# Substitutions in a minibinder against a DUF4240 protein

A phenylalanine on the target, a DUF4240 domain-containing protein from Micrococcaceae, lay against both helices of the starting 64-residue minibinder. The rest of the site included a cluster of tryptophans and many acidic side chains. All structures and outcomes described here were computed, and none was measured.

Target sequence: MDDDRFWHIIDQSGSSAGGSVEDQTGSLTATLAGLTAQEIAAFDVAFAAHRDELYSWDLWGAAYLLMGGCSDDCFTDFRSWVIAQGQDYFEAVKSDPQALADGRLKDAGQVAEAELLSYVAMDVYVEATGREIFMDYGSRPGAEIAAEPTGQEWDEDDEDALRARYPKLNPLPYW

Starting binder: MVNRREPLTESEKELLEILIEISMILLELIEEAKNSGNSEETKILKAIYKFVMIKVYKLLMRMR

Structure prediction before any mutation:
Amino acid sequence: MDDDRFWHIIDQSGSSAGGSVEDQTGSLTATLAGLTAQEIAAFDVAFAAHRDELYSWDLWGAAYLLMGGCSDDCFTDFRSWVIAQGQDYFEAVKSDPQALADGRLKDAGQVAEAELLSYVAMDVYVEATGREIFMDYGSRPGAEIAAEPTGQEWDEDDEDALRARYPKLNPLPYW
Amino acid sequence: MVNRREPLTESEKELLEILIEISMILLELIEEAKNSGNSEETKILKAIYKFVMIKVYKLLMRMR
């Protein structure tokens, strides 16, 4: 799936949803259900590829500070949440993680909802075909993707250094 | 806590294979429940299927 079509689908799902990731998941489901099985699988591949573009120590450090800790699983869902915000936000955050200072992320529930959004193509594919994408395309097993985050690793035990790296970011309330 | 992405262990690879086999059985059971018109069984089986597949998807994401 080409990038312009991918982002059109994402941006349309966000503008239809009234700002909640849960409503966005429903809108995306309806859009993908109108596509062919091949197009649904291509959307999943594109979603995973864009999530991989965000696999950096710089962004992970920002997520870690905001979330009060962030495992690899948390960071996967966090990156899905960034994609869900649309192309402009994705590009801004990829370029400078301090773009996250805009207060759009308000609580950990938004990140948890984005995990479910990241499964929509898989769910629609199963409903349409009775099979999983990886059973037909093998796109997950043995796929070549980045093994390590890009950029400079940080020390999770040095909170002062981490805060100094992101002076505009504040942790979410009530962590 | 930051946990670096790690390759699957041999035990985790075996778990993934078993979970995929279970998922295929669950898809057959879902189809049978739907064909029998058993909407309560269909709902339960779909919930179990989703739970299994969340673990499958997480393991597949670590196969980098």

## Trial 1: glycine for Met1, proline for Val2

The binder's N-terminal loop received glycine in place of Met1 and proline in place of Val2. Met1 had only grazed the target, whereas Val2 lay against its Trp57, Trp60 and Trp154. The pair was predicted to be strongly beneficial, and the variant became the working design. Pro2 kept the tryptophan contacts and added target Tyr64, while the Gly1 backbone hydrogen-bonded to target Glu153 and Glu156. A rigid proline ring plausibly suited this aromatic cluster, although neither substitution was tested alone.

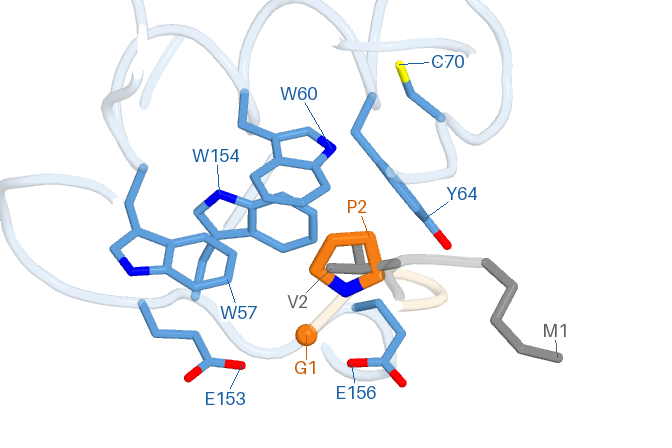
Gly1 and Pro2 near target Trp57, Trp60, Tyr64 and Trp154, with old side chains gray, new ones orange and target residues blue. Dashes in these pictures mark polar contacts in a single prediction; some don't hold up in repeat predictions, and the text doesn't count them.

## Trial 2: leucine for Tyr49, alanine for Lys50

Helix 2 took leucine in place of Tyr49, which hydrogen-bonded to target Glu132, and alanine in place of Lys50, which formed a salt bridge with target Asp123. The variant scored far below the working design. Leu49 only brushed target Val126, and Ala50 had no stable partner, suggesting that this acidic patch needed polar side chains opposite it.

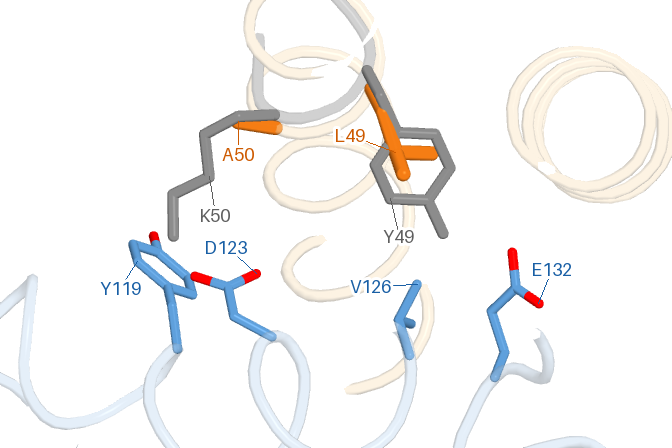
Leu49 and Ala50 with target Tyr119, Asp123, Val126 and Glu132.

## Trial 3: alanine for Lys46, tryptophan for Tyr57

This trial put alanine in place of Lys46 and tryptophan in place of Tyr57, both in helix 2. The lysine had paired with target Glu127; the tyrosine had contacted target Tyr119, Met122, Phe134 and Pro141 and hydrogen-bonded to Glu132. Predicted binding was much worse. The salt bridge disappeared and Trp57 retained only Met122, perhaps because the larger ring fitted poorly.

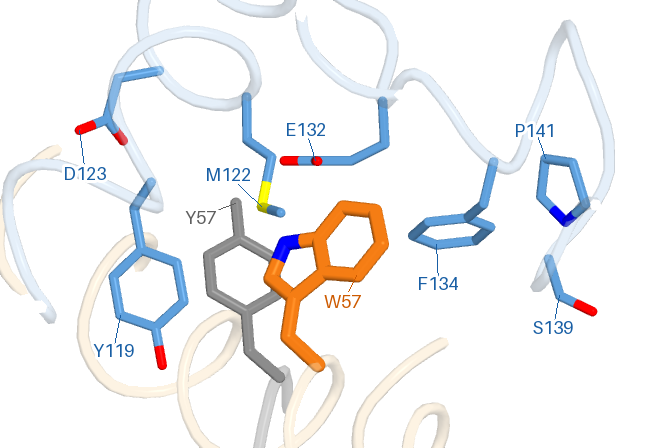
Tryptophan in place of Tyr57, with target Tyr119, Met122, Glu132 and Phe134.

## Trial 4: isoleucine for Pro2, alanine for Met53

Isoleucine in place of Pro2, at the aromatic cluster, was combined with alanine in place of Met53, which rested on target Glu132 and Phe134. The combination was predicted to be strongly deleterious. The binder shifted: Ile2 reached the tryptophans but not target Tyr64, Gly1 lost its hydrogen bonds, and Ala53 met target Met122. Losing proline may have loosened the terminal loop.

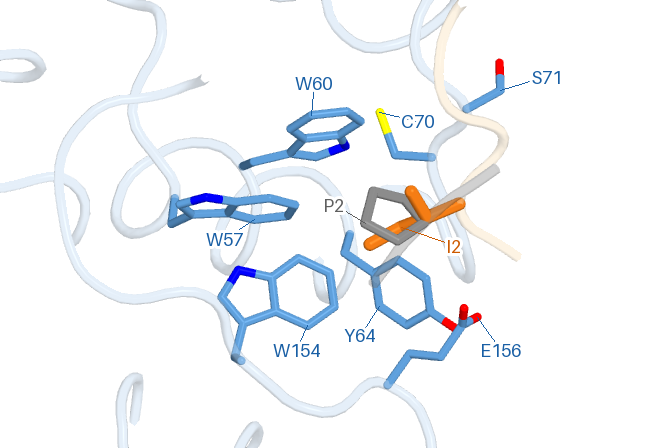
Isoleucine in place of Pro2, with target Trp57, Trp60, Tyr64 and Trp154.

## Trial 5: aspartate for Asn3, glycine for Met24, glutamine for Leu60, glutamate for Met63

The loops received aspartate in place of Asn3 and glutamate in place of Met63, whose backbones bonded to target Asp72 and Arg140, respectively. The helices received glycine in place of Met24, near target Met135, and glutamine in place of Leu60, against target Phe134 and Pro141. The variant scored below the working design. Asp3 preserved the old contacts and Gln60 kept Phe134, but Gly24 and Glu63 made no steady contact. Several small losses may have accumulated.

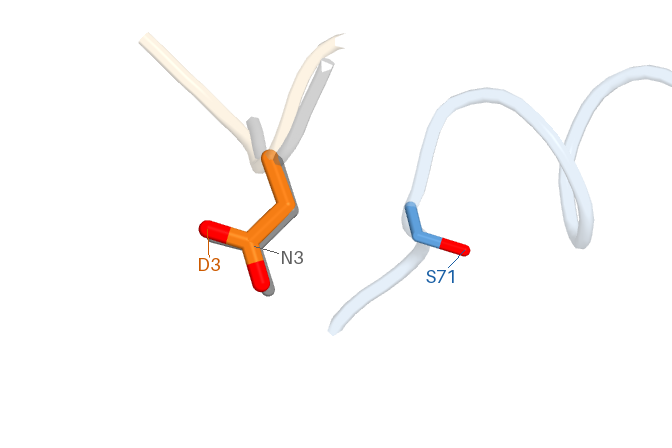
Aspartate in place of Asn3, beside target Ser71.

## Trial 6: methionine for Arg4, aspartate for Leu27

Methionine in place of Arg4 accompanied aspartate in place of Leu27 in helix 1. Arg4 had contacted target Tyr55 and Trp60 and formed salt bridges with Asp72 and Glu148; Leu27 had skimmed target Val126 and Gly130. The variant was expected to be a far weaker binder and could not be placed reliably. Removing a positive charge while adding a negative one probably suited the acidic site poorly.

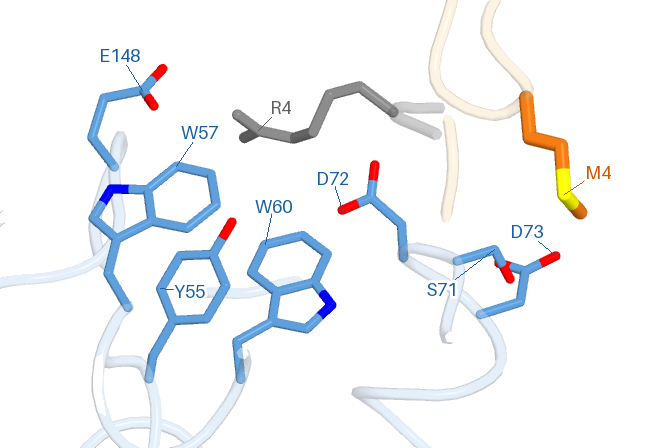
Methionine in place of Arg4, overlaid on the earlier pose, with target Tyr55, Trp60, Asp72 and Glu148.

## Trial 7: glutamate for Leu27, glutamine for Lys46, leucines for Met53 and Arg64

The binder took glutamate in place of Leu27, glutamine in place of Lys46, and leucine in place of both Met53 and Arg64. Lys46 had paired with target Glu127 and Met53 had lain on target Glu132 and Phe134, while the others made only glancing contact. The set was predicted to be strongly deleterious. Its binding geometry was uncertain, so contacts could not explain the result, though the binder had again become more negative.

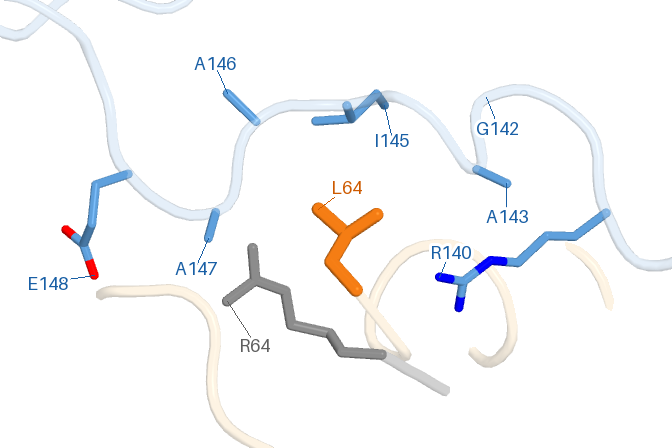
Leucine in place of Arg64, with target Arg140, Ile145 and Ala147.

## Trial 8: tyrosine for Arg4, arginine for Lys34

Tyrosine in place of Arg4 and arginine in place of Lys34 altered residues that formed salt bridges, the former with target Asp72 and Glu148, the latter with target Glu127. The substitutions were expected to reduce affinity sharply. Tyr4 scarcely reached Asp72, and Arg34 found no steady partner despite its charge. The lost ion pairs were a likely cause.

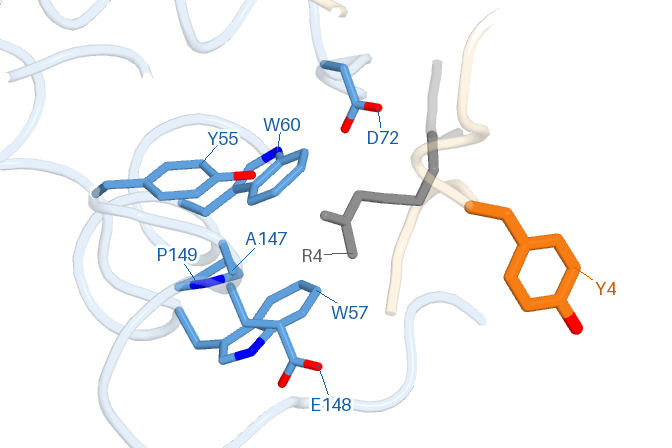
Tyrosine in place of Arg4, with target Trp57, Trp60, Asp72 and Glu148.

## Trial 9: methionine for Pro2, lysine for Asn3

The terminal loop received methionine in place of Pro2, which sat in the aromatic cluster, and lysine in place of Asn3, whose backbone bonded to that of target Asp72. The variant was predicted to bind far worse. The pose moved, Met2 left the tryptophans, and Lys3 made only faint contacts. As in trial 4, replacing proline coincided with displacement, consistent with an anchoring role.

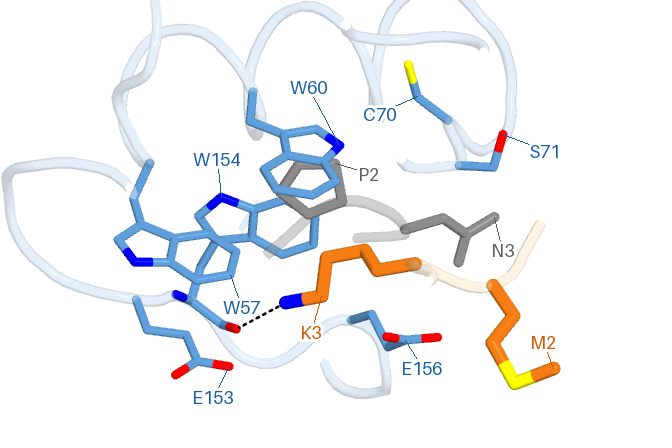
Met2 and Lys3 with target Trp57, Trp60, Ser71 and Trp154, the old binder overlaid on the new pose.

## Trial 10: glycine for Met24, arginine for Tyr49, alanine for Met53, glutamine for Leu60

This trial combined glycine in place of Met24, arginine in place of Tyr49, alanine in place of Met53 and glutamine in place of Leu60. On the target, Met24 had grazed Met135, Tyr49 had contacted Val126 and Glu132, and Met53 and Leu60 had flanked Phe134. The variant scored above the working design and replaced it.

Arg49 formed salt bridges with target Asp123 and Glu132 while lying along Val126. Gly24 and Ala53 made little contact, and Gln60 met target Ser139. In helix 1, Ser23 now reached target Phe134, and Leu27 reached target Arg131 and Met135. Charge pairing and repacking around smaller residues may both have helped; no variant separated them.

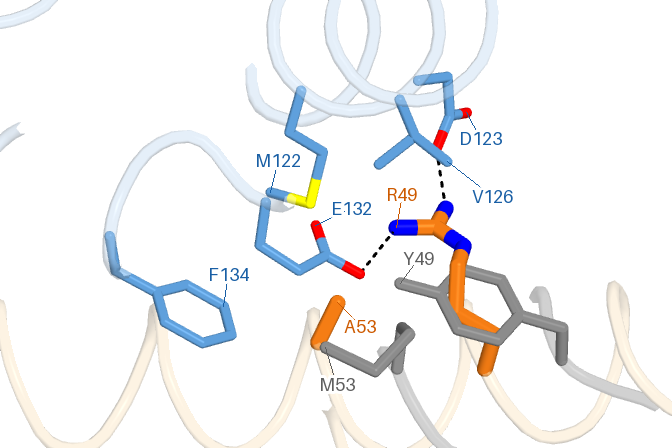
Arg49 and Ala53 with target Met122, Asp123, Val126, Glu132 and Phe134.

## Trial 11: alanine for Arg5, leucines for Arg49 and Ile54, aspartate for Ala53

The substitutions were alanine in place of Arg5, leucine in place of Arg49 and Ile54, and aspartate in place of Ala53. Arg5 had paired with target Asp72 and Asp73, and Arg49 with target Asp123 and Glu132; Ala53 had made slight contacts, and Ile54 had rested on target Tyr119. The variant scored far below the working design. Leu54 kept Tyr119, but the arginine salt bridges vanished and Asp53 sat near Glu132, probably adding repulsion.

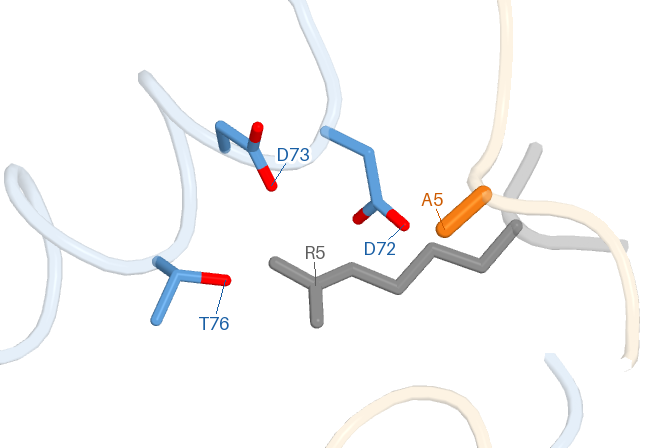
Alanine in place of Arg5, with target Asp72, Asp73 and Thr76.

## Trial 12: phenylalanine for Ala53, glutamine for Arg64

Phenylalanine in place of Ala53 was paired with glutamine in place of Arg64. Ala53 had lightly touched target Met122, Glu132 and Phe134, and Arg64 had grazed target Glu144 and Ile145. The variant was predicted to bind worse. Phe53 engaged the same neighbours more fully and Gln64 stayed peripheral, so the contacts offered no clear explanation.

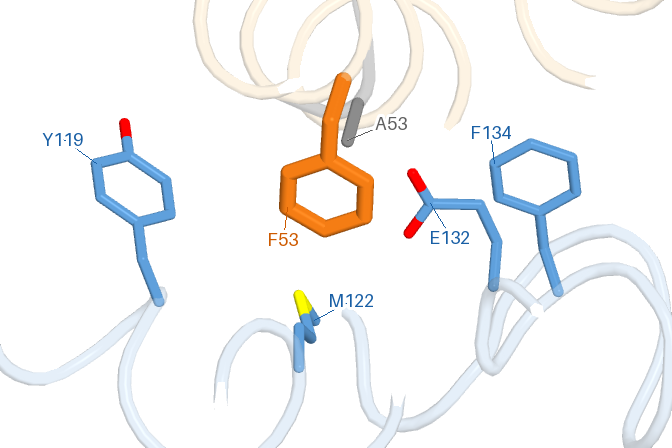
Phenylalanine in place of Ala53, with target Tyr119, Met122, Glu132 and Phe134.

## Trial 13: phenylalanine for Arg5, leucine for Ile20

The binder received phenylalanine in place of Arg5, a partner of target Asp72, Asp73 and Thr76, and leucine in place of Ile20, which lay on target Phe134. The pair was predicted to be neutral and was not retained. Phe5 met target Ala147, while Leu20 and Ala53 both leaned on Phe134. Nonpolar packing may have offset the lost salt bridges.

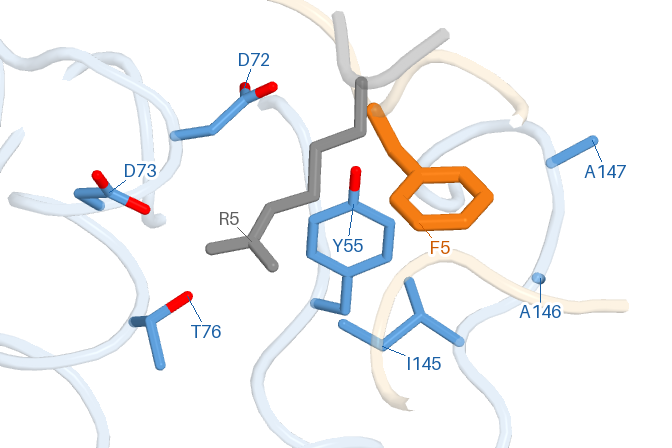
Phenylalanine in place of Arg5, with target Asp72, Asp73, Thr76 and Ala147.

## Trial 14: tryptophan for Arg4, lysine for Arg64

Tryptophan in place of Arg4, then paired with target Glu148 and Glu153, came with lysine in place of the peripheral Arg64. The variant scored about level with the working design, which was kept. Trp4 lay against target Trp57, Trp60, Ala147, Glu148 and Pro149, and Lys64 brushed target Ile145. This broad packing, which tyrosine had not achieved in an earlier background, plausibly compensated for the charge.

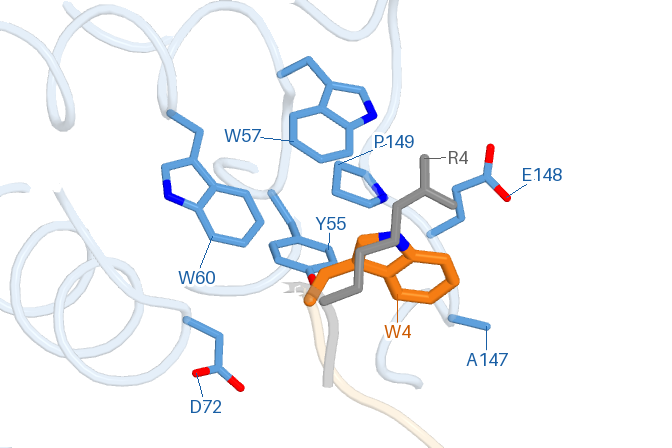
Tryptophan in place of Arg4, with target Trp57, Trp60, Glu148 and Pro149.

## Trial 15: aspartate for Asn3, tyrosine for Arg64

Aspartate in place of Asn3 and tyrosine in place of Arg64 changed residues in only light contact, the first with target Trp60 and Asp72, the second with target Glu144 and Ile145. The pair was expected to enhance affinity and was carried forward. Asp3 remained marginal, but the binder's new Tyr64 settled on target Ala147, and Arg4 regained target Trp60. The added packing or the altered charge could have contributed.

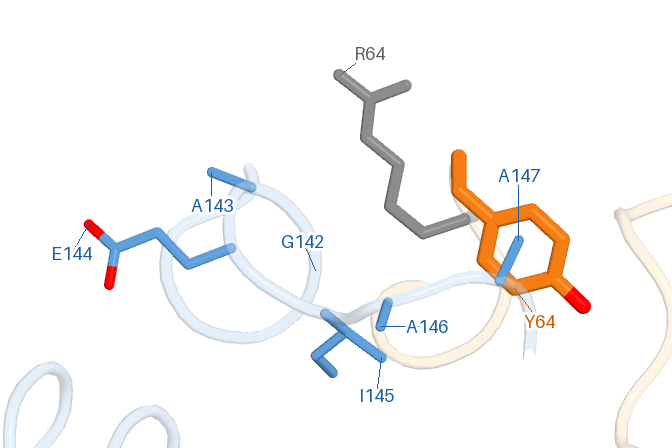
Tyrosine in place of Arg64, with target Glu144, Ile145 and Ala147.

## Trial 16: lysine for Tyr57, glutamate for Met63

This trial put lysine in place of Tyr57 and glutamate in place of Met63. Tyr57 had hydrogen-bonded to target Arg51 and contacted Ser118, Tyr119 and Met122; Met63 had rested on target Ser139. The change was predicted to be neutral and was not adopted. Lys57 kept Met122 and paired with target Asp44, while Glu63 hydrogen-bonded to Ser139. New polar contacts apparently balanced those lost.

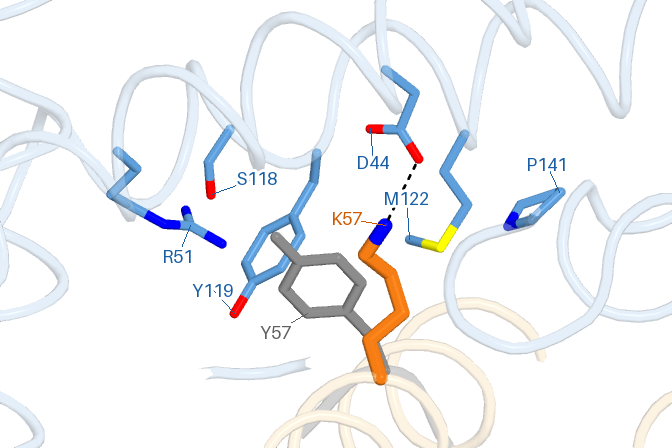
Lysine in place of Tyr57, with target Asp44, Arg51, Tyr119 and Met122.

## Trial 17: valine for Arg5, methionine for Gln60

Valine in place of Arg5 accompanied methionine in place of Gln60. Arg5 had paired with target Asp52 and contacted Tyr55, Asp72 and the Ala146 backbone; Gln60 had skimmed target Phe134 and Ser139. The variant was expected to be a weaker binder. Met60 packed more fully on those neighbours, but Val5 held only Asp72. Unlike phenylalanine, valine may have been too small to compensate for arginine.

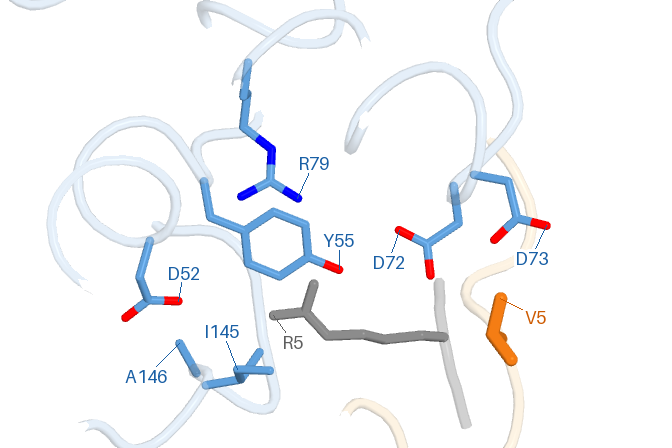
Valine in place of Arg5, with target Asp52, Tyr55, Asp72 and Ala146.

## Trial 18: phenylalanine for Met61, isoleucine for Tyr64

The binder's C-terminal end took phenylalanine in place of Met61, which grazed target Arg51, Thr76 and Ile145, and isoleucine in place of Tyr64, which lay on target Ala147. The pair was predicted to be deleterious. Phe61 met target Arg51 and Arg140, but Ile64 had no stable contact and the distant Gly1 lost hydrogen bonds. Losses at both termini may have outweighed the gain.

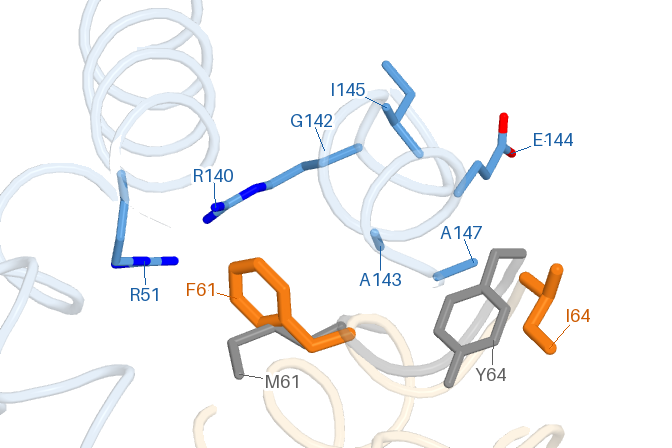
Phe61 and Ile64 with target Arg51, Arg140, Ile145 and Ala147.

## Trial 19: asparagine for Gly1, serine for Gly24, alanine for Lys46, isoleucine for Gln60

The binder received asparagine in place of Gly1, serine in place of Gly24, alanine in place of Lys46 and isoleucine in place of Gln60. Gly1 had bonded to target Glu153 and Trp154, and Lys46 to target Glu127; the others made slight contacts. Predicted binding was far worse. Ile60 lay on target Phe134 and Ser139, and Ser24 stayed marginal. Asn1 switched to target Glu156, Pro2 lost target Tyr64, and the Glu127 salt bridge disappeared, so the disturbed terminus and missing charge were both plausible causes.

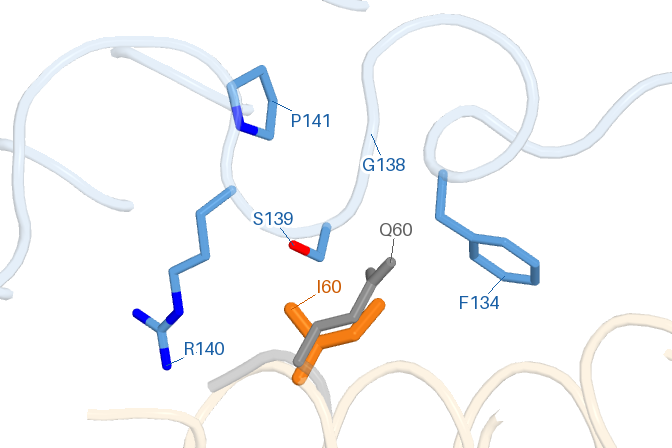
Isoleucine in place of Gln60, with target Phe134, Gly138 and Ser139.

## The resulting design

The best design came from trial 15 and scored far above the start. It carried Gly1, Pro2, Asp3, Gly24, Arg49, Ala53, Gln60 and Tyr64, and its interface was predicted with confidence.

Final binder: GPDRREPLTESEKELLEILIEISGILLELIEEAKNSGNSEETKILKAIRKFVAIKVYKLQMRMY

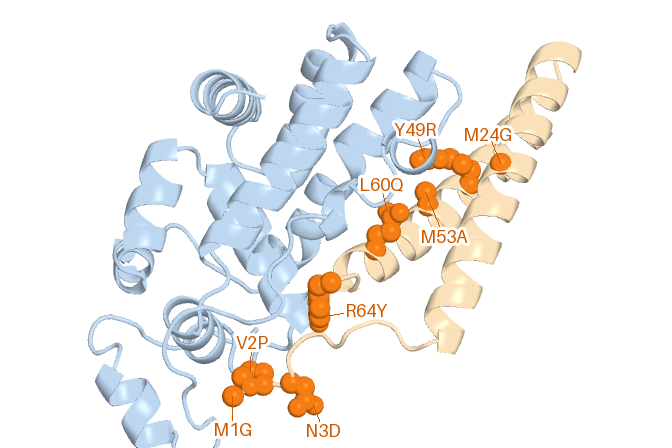
The final complex, with the target pale blue, the binder pale orange and side chains that differ from the start as orange spheres.

## What the target wants from a binder

At the target's aromatic cluster, the predictions favored a compact Gly1–Pro2 terminus, with glycine supplying backbone hydrogen bonds and proline lying against the rings. Binder positions 4 and 5 suited arginine. Tryptophan at 4 and phenylalanine at 5 were tolerated, whereas variants with methionine or tyrosine at 4, or small residues at 5, scored lower.

Along helix 2, the predictions favored positive side chains opposite target acids: Lys46 with Glu127, Arg49 with Asp123 and Glu132, Lys50 with Asp123, and the untested Lys58 with Glu115. Binder Ile20, Ser23 and Val56 surrounded target Phe134, Leu27 met target Met135, and Ile54 covered target Tyr119. Alanine sufficed at binder position 53, tyrosine or lysine served at 57, and tyrosine added packing at 64.

The predictions disfavored variants that replaced Gly1 or Pro2, removed the helix 2 positive charges, or placed acids at positions 27 or 53. Extra hydrophobic contact at 53, 60 or 61 did not by itself signal a better design. Because substitutions were always tested in groups, these preferences remain inferences.